Substitutions in a nanobody against an HTH cro/C1-type domain-containing protein

Target sequence: MSKLKGYRVMLGLTQKELSDKLGISLQSYNNKETGKNAFNDRERLAIRDMVKQVKSDITIDELFYQD

Starting nanobody, numbered sequentially along the chain: QVQLQESGGGLVQAGGSLRLSCAASGNISNIIGMGWYRQAPGKEREFVAGILDDGELHYADSVKGRFTISRDNAKNTVYLQMNSLKPEDTAVYYCAVIQKDPYNGFLEILYWGQGTQVTVSS

The predicted pose of the binder on its target:
Amino acid sequence: MSKLKGYRVMLGLTQKELSDKLGISLQSYNNKETGKNAFNDRERLAIRDMVKQVKSDITIDELFYQD
Amino acid sequence: QVQLQESGGGLVQAGGSLRLSCAASGNISNIIGMGWYRQAPGKEREFVAGILDDGELHYADSVKGRFTISRDNAKNTVYLQMNSLKPEDTAVYYCAVIQKDPYNGFLEILYWGQGTQVTVSS
Repeated sequence: MSKLKGYRVMLGLTQKELSDKLGISLQSYNNKETGKNAFNDRERLAIRDMVKQVKSDITIDELFYQD
Repeated sequence: QVQLQESGGGLVQAGGSLRLSCAASGNISNIIGMGWYRQAPGKEREFVAGILDDGELHYADSVKGRFTISRDNAKNTVYLQMNSLKPEDTAVYYCAVIQKDPYNGFLEILYWGQGTQVTVSS
């Protein structure tokens, strides 16, 4: 399971707020966070850059590919 | 609607301890996370500690080893035990809750408390 949800909550962001920052719909974001669809490269990089505010050494692997 | 009531702030000497409490009331079903944030004068609000609905704990690097978050589910209350306090910990501490909307399962609502002042003197 990815750590994305935990880091999003640490940022104090709802799914709607994060979807707005990525320029995608809430339903699209929810499908990706729940694993129904994959994030694309632009989205993963944007999320990593946001999470660096709370964890400066965060990686794409930890966010999206960690068990 | 969720209402949050923080308590436990105050003035303490450096090296001392405080325990913050945040009681959630109202419609408290489907809470997916609870946590603490702080804002010092002239600085942006920053994350301190959080606990997710699956029990996963998260801490800011600046407080790891000194602060402990815990939850009493029977009282819908989250606690922040703050030990080894430093003047740099001086801030207004805010409780926050993220709740999943019961009618639209992917909508989330963020609630904030009014804040409690923590002042650490040298």

All structures and binding effects here are computed, and none was measured in an experiment.

1. The first variant changes I to D at position 32, in CDR1, and E to D at position 108, in CDR3. Predicted binding is much stronger. Where I32 only packed against target K5, D32 forms a salt bridge with it, replacing the one from binder D53, and also touches target V9. The shorter D108 keeps the salt bridge to target R8 and the hydrogen bond to the Q15 backbone, but no longer lies near the target's like-charged E33. Either improvement in charge pairing could contribute, and both substitutions enter the running best.

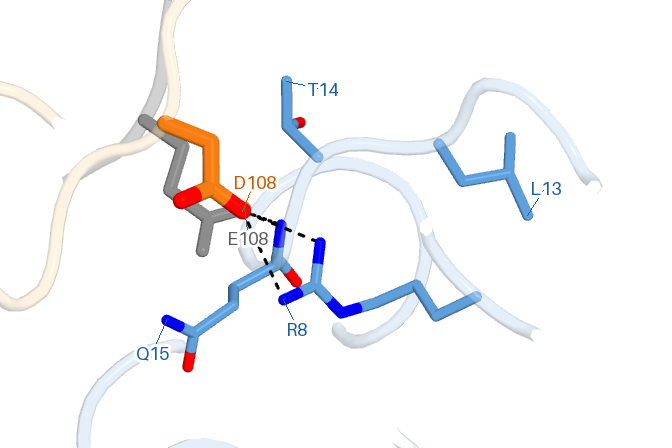
E to D at position 108, with the old side chain gray, the new one orange, and target R8, L13, T14 and Q15 blue. In every panel, a dashed line is a polar contact in that particular model; a bond that most other predictions lack is treated as absent in the text.

2. Three CDR3 substitutions follow: I to Y at position 98, G to N at 105 and F to L at 106. Computed binding goes down sharply. Y98 hydrogen-bonds to target R8 but loses the packing I98 had on G12 and L13. N105 makes a backbone hydrogen bond to target Q15, and L106 still lies against L26 and N30. The bulky tyrosine may fit poorly, but the contacts identify no single cause.

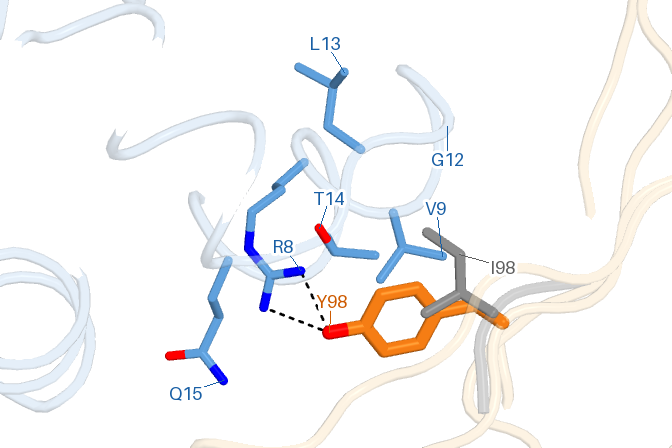
I to Y at position 98, with target R8, V9 and G12 through Q15.

3. This variant combines G to T at position 50, in CDR2, with F to Y at 106 and I to V at 109. Predicted binding is greatly reduced. No reliable pose emerges, so there are no new contacts to read. Binder G50 sits just off target M10, where an added side chain might crowd the interface.

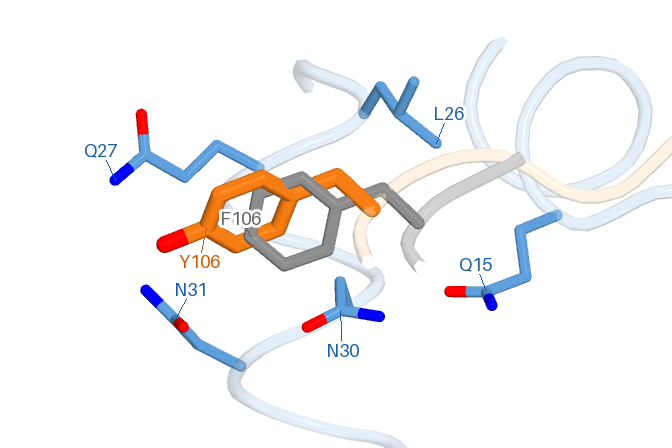
F to Y at position 106, with target Q15, L26, Q27, N30 and N31.

4. With D to E at position 32 and L to V at 52, in CDR2, the modelled interaction gets far weaker. The longer E32 pairs with target R8 instead of K5. L52 covered target M1, G6, V9 and M10, whereas V52 reaches only G6. Both the redirected charge and the lost hydrophobic cover are plausible costs.

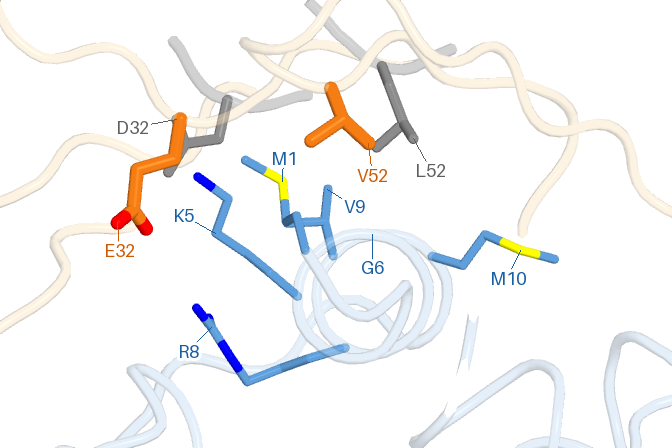
L to V at position 52 and D to E at 32, with target M1, K5, G6, R8, V9 and M10.

5. Next come G to L at position 50 and L to F at 107. Computed binding falls steeply. The original residues only graze target M10 and L26, respectively, and the variant cannot be placed with confidence. Both replacements add bulk, perhaps where there is no room.

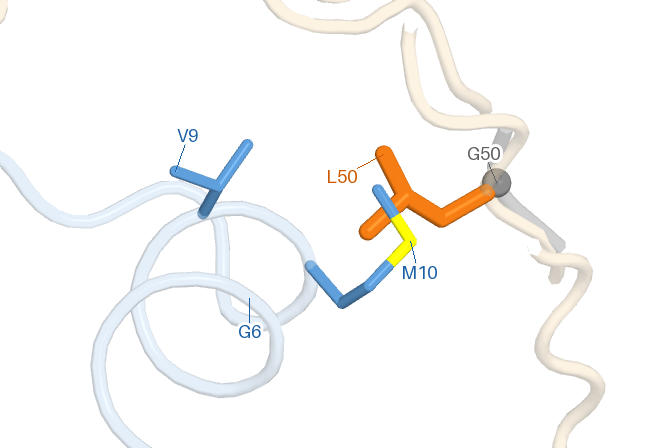
G to L at position 50, overlaid on the earlier design's pose, with target G6, V9 and M10.

6. The substitutions are F to Y at position 106 and L to V at 110, both in CDR3. Predicted binding is improved. V110 packs against target T14, where L110 met G12. Y106 touches the target more lightly than F106 did, while binder L107 settles against target L26. The loop may sit better as a whole, and both substitutions are kept. Tyrosine at 106 is therefore unlikely to explain variant 3 alone.

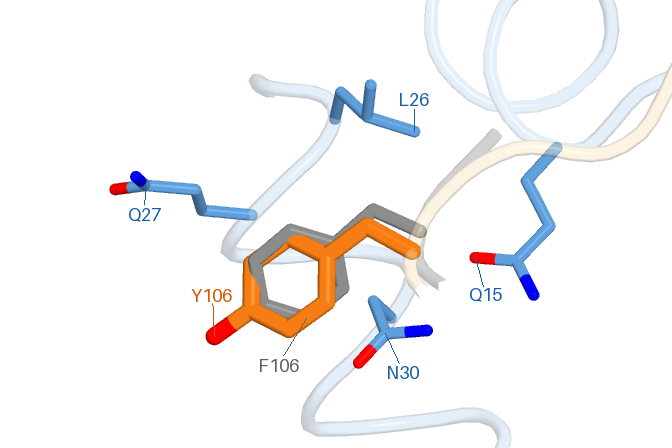
F to Y at position 106, with target Q15, L26, Q27 and N30.

7. Changing M to I at position 34, H to N at 58 and Y to L at 59 leaves predicted binding essentially unchanged. In CDR2, N58 keeps histidine's packing on target M10 and V54 but loses Y7. Binder positions 34 and 59 make little contact before or after. A smaller neutral polar residue seems tolerable at 58, but the running best stays as it is.

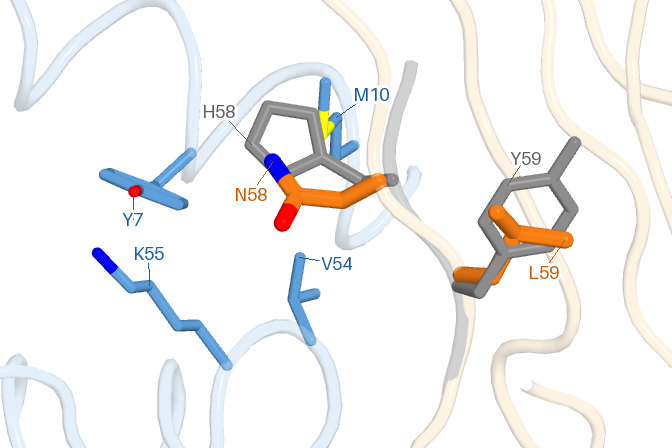
H to N at position 58 and Y to L at 59, with target Y7, M10, V54 and K55.

8. After D to F at position 32 and H to E at 58, predicted binding is weaker. F32 packs on target M1, K5 and V9 but cannot form aspartate's salt bridge. E58 retains histidine's contacts and also reaches target K55. The lost ion pair may matter, as may placing a charge beside the nonpolar M10 and V54 of the target.

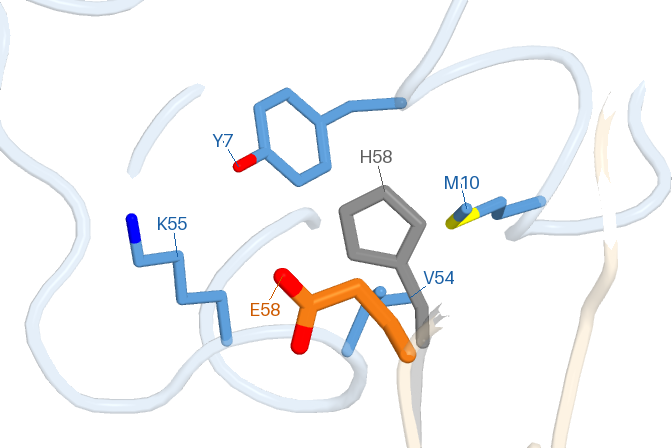
H to E at position 58, with target Y7, M10, V54 and K55.

9. This variant has G to L at position 33, in CDR1, and D to G at 108. Computed binding goes down a long way, and no dependable pose is found. Glycine has no carboxylate to offer target R8, while leucine adds bulk where binder G33 lay close to target V9. Either could disrupt the fit.

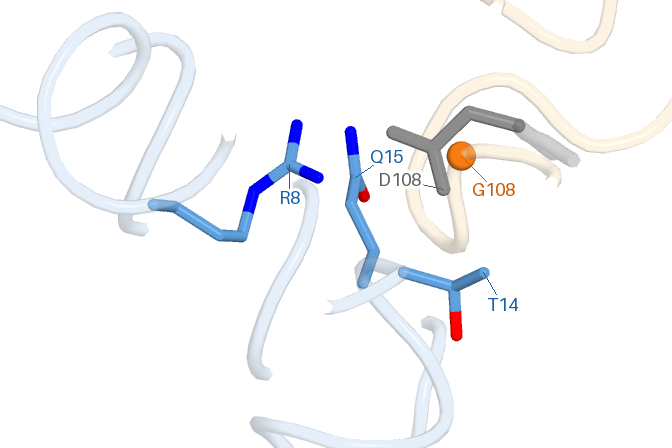
D to G at position 108, overlaid on the earlier design's pose, with target R8, T14 and Q15.

10. Two prolines come in, Y to P at position 59 and V to P at 110. The modelled interaction gets much weaker. Y59 skimmed target V54 and V110 packed on T14, but the variant's placement is uncertain. Proline restricts the backbone and removes its amide hydrogen, so the binder's own shape may suffer.

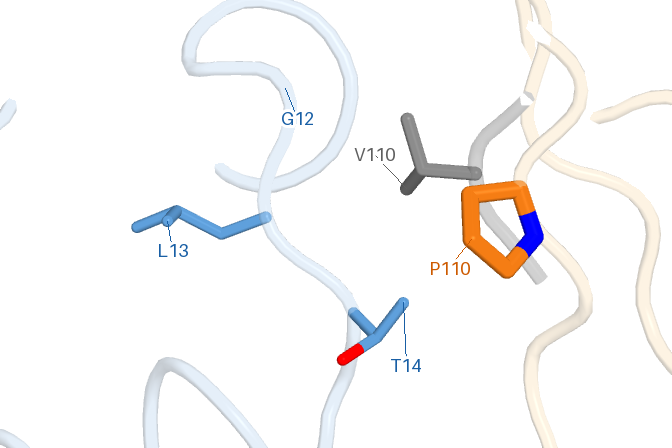
V to P at position 110, with target G12, L13 and T14.

11. With I to L at position 51 and D to K at 108, predicted binding is sharply reduced. Again there is no trustworthy pose. The first change is conservative, at a residue that hardly meets target M10. The second puts a positive charge where aspartate paired with target R8, making repulsion the likelier explanation.

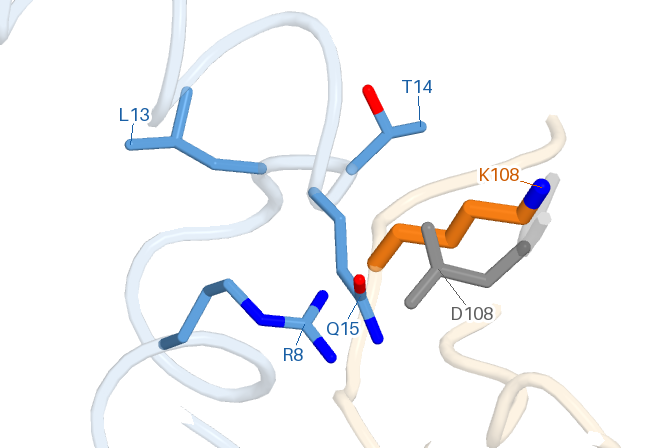
D to K at position 108, overlaid on the earlier design's pose, with target R8, L13, T14 and Q15.

12. Here the substitutions are G to V at position 33 and I to N at 109. Predicted binding is far weaker. V33 packs on target V9, but the pose shifts: binder D32 loses V9, and framework F47 loses its hold on target Q53. N109 makes no lasting contact where isoleucine brushed target T14. As in variant 9, a side chain at 33 may displace the binder.

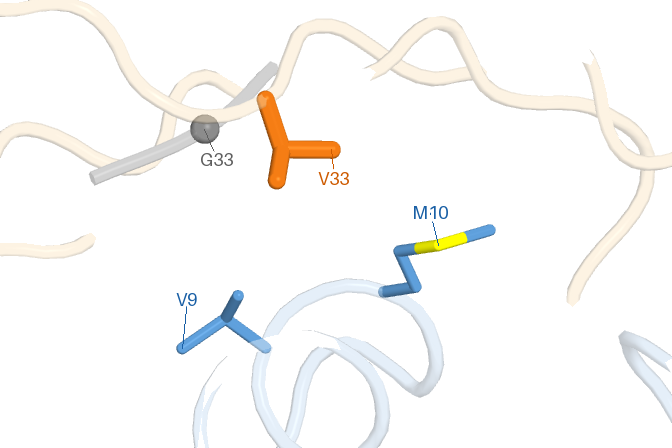
G to V at position 33, with target V9 and M10.

13. Three CDR3 positions change: I to V at 98, K to Q at 100 and I to H at 109. Computed binding goes up. Neutral Q100 removes a positive charge near target K5, which probably relieves repulsion. V98 keeps target V9 but gives up G12, and H109, like isoleucine, only brushes T14. The backbone of binder G105 now hydrogen-bonds to target Q15 and N30, and binder Y106 packs on L26. No substitution is tested alone, and all three join the running best.

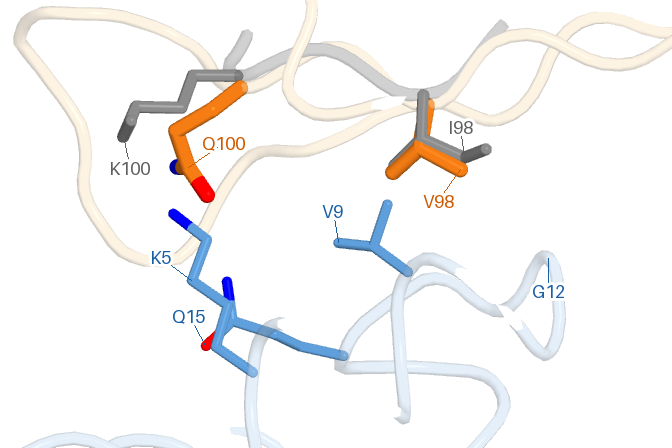
I to V at position 98 and K to Q at 100, with target K5, V9, G12 and Q15.

14. Pairing G to L at position 50 with Y to F at 59 makes the modelled interaction much weaker. L50 packs on target V9 and M10, but binder D32 loses V9, Y37 loses L11, and F47 loses its backbone hydrogen bond to Q53. F59 loses tyrosine's faint contact with target V54. Consistent with variants 3 and 5, a side chain at 50 may act as a wedge.

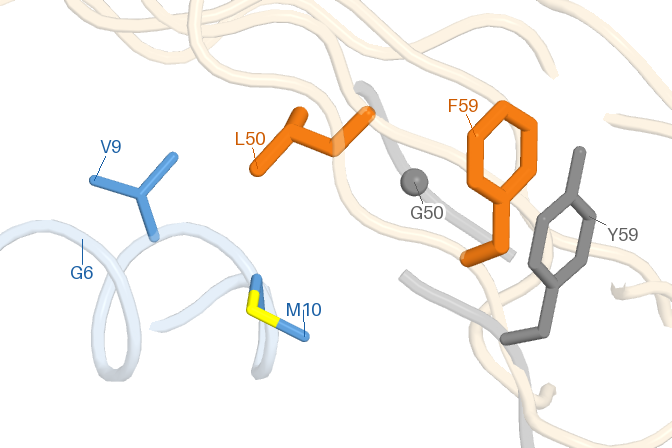
G to L at position 50 and Y to F at 59, with target G6, V9 and M10.

15. The next variant carries L to H at position 52 and V to Y at 110. Predicted binding is greatly reduced. H52 hydrogen-bonds to the target K3 backbone but gives up leucine's packing on M1 and V9. Y110 keeps valine's contacts and adds hydrogen bonds to target E17 and the G12 backbone. Binder Y37 and F47 lose contacts too, so the new bonds may come at the expense of overall fit.

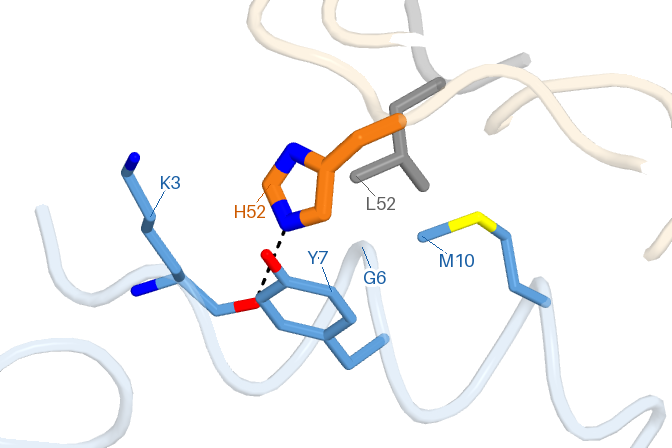
L to H at position 52, with the old binder overlaid on the new pose beside target K3, G6, Y7 and M10.

16. On changing D to N at position 32 and H to R at 58, computed binding drops heavily. Uncharged N32 has no stable contact, forfeiting the bridge to target K5. R58 leaves target Y7, M10 and V54 and only grazes Q53, while binder E56 loses its salt bridge to target K3. Added positive charge probably suits this lysine-bearing surface poorly.

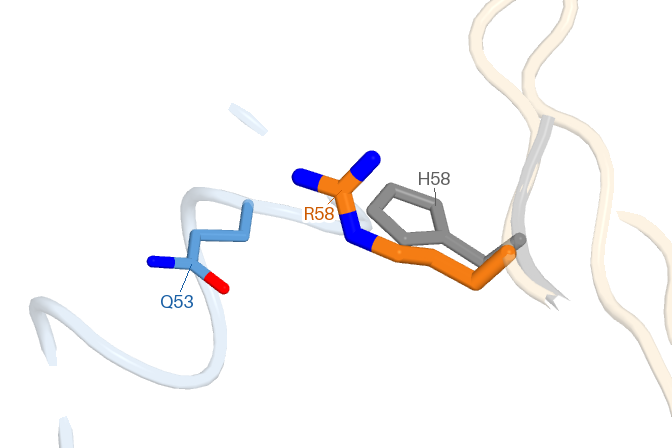
H to R at position 58, with the old binder overlaid on the new pose beside target Q53.

17. This variant takes L to D at position 52 and D to E at 108. Predicted binding is much weaker. D52 loses target M1 and V9 and sets a charge against M10. E108 preserves the bridge to target R8 and the bond to the Q15 backbone, but loses aspartate's other contacts with Q15. Both may cost something, and the result fits a preference for the shorter acid at 108.

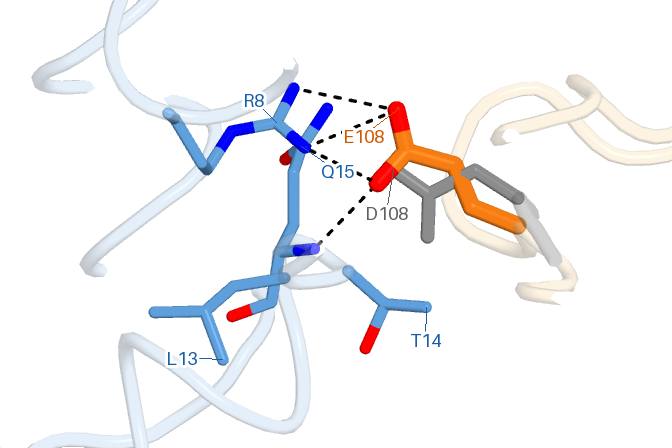
D to E at position 108, with target R8, L13, T14 and Q15.

18. With I to F at position 51 and D to T at 108, the modelled interaction gets far weaker. Position 51 stays at the fringe of target M10. T108 hydrogen-bonds to target R8, but the salt bridge and the contacts with Q15 are gone. A hydroxyl seems a poor stand-in for the carboxylate, although F51 could also disturb the binder.

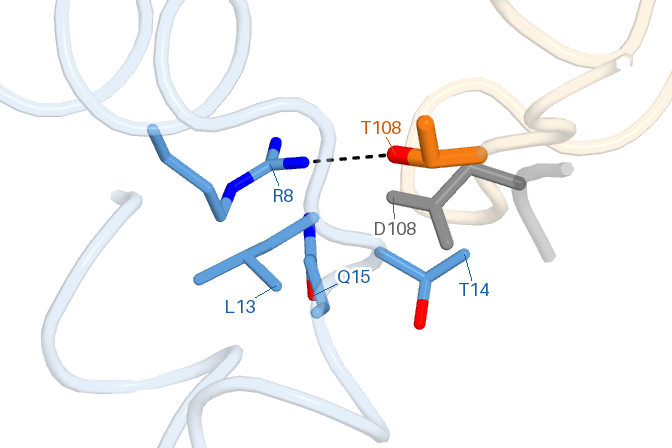
D to T at position 108, with target R8, L13, T14 and Q15.

19. The substitutions are H to L at position 58, V to R at 98 and D to N at 108. Computed binding goes down sharply, with no credible pose. N108 removes the charge that paired with target R8, R98 brings a long cation to where valine met target V9, and L58 replaces the ring that lay on Y7, M10 and V54. Their effects cannot be separated.

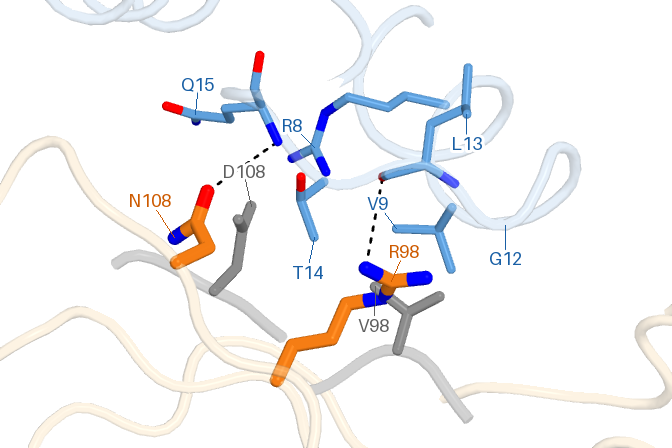
D to N at position 108 and V to R at 98, with target R8, V9 and G12 through Q15.

The best design overall is variant 13, which also carries the substitutions from variants 1 and 6. Its interface is modelled with confidence, and its predicted binding is much stronger than that of the starting nanobody.

Final sequence: QVQLQESGGGLVQAGGSLRLSCAASGNISNIDGMGWYRQAPGKEREFVAGILDDGELHYADSVKGRFTISRDNAKNTVYLQMNSLKPEDTAVYYCAVVQQDPYNGYLDHVYWGQGTQVTVSS

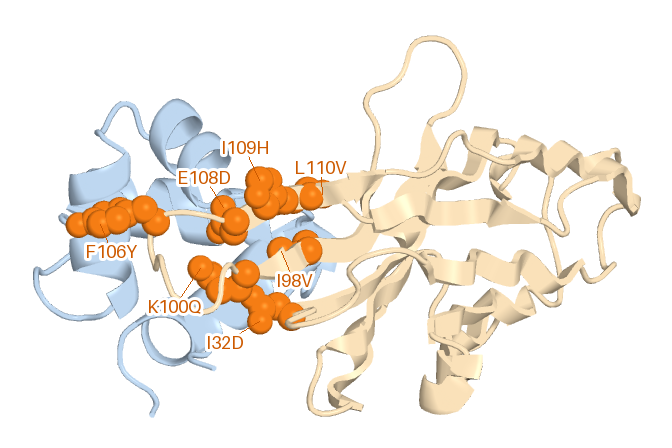
The final complex, with the target pale blue, the binder pale orange, and side chains that differ from the start as orange spheres.

Because substitutions always came in groups, preferences at single positions are inferences. The predictions favor short acids facing the target's positive charges: binder D32 against K5, and binder D108 against R8, where it also hydrogen-bonds to Q15. Binder E56 pairs with target K3, and a neutral residue seems to suit position 100.

They also favor close packing around target V9 and M10, with leucine at binder position 52, a compact hydrophobic residue at 98, and histidine, or perhaps asparagine, at 58. In the framework, Y37 hydrogen-bonds to the target M10 backbone, F47 covers M10, Q53 and V54, and D61 hydrogen-bonds to S56. In CDR3, the G105 backbone bonds to target Q15 and N30, Y106 lies on L26, Q27 and N30, and V110 fits against G12 through T14.

The predictions argue against side chains at binder glycines 33 and 50, neutralizing or lengthening the acids at 32 and 108, shrinking L52 or making it polar, charge at 58, bulky residues at 98 or 110, and proline at 59 or 110. New contacts tend not to improve predicted binding when established ones are lost with them.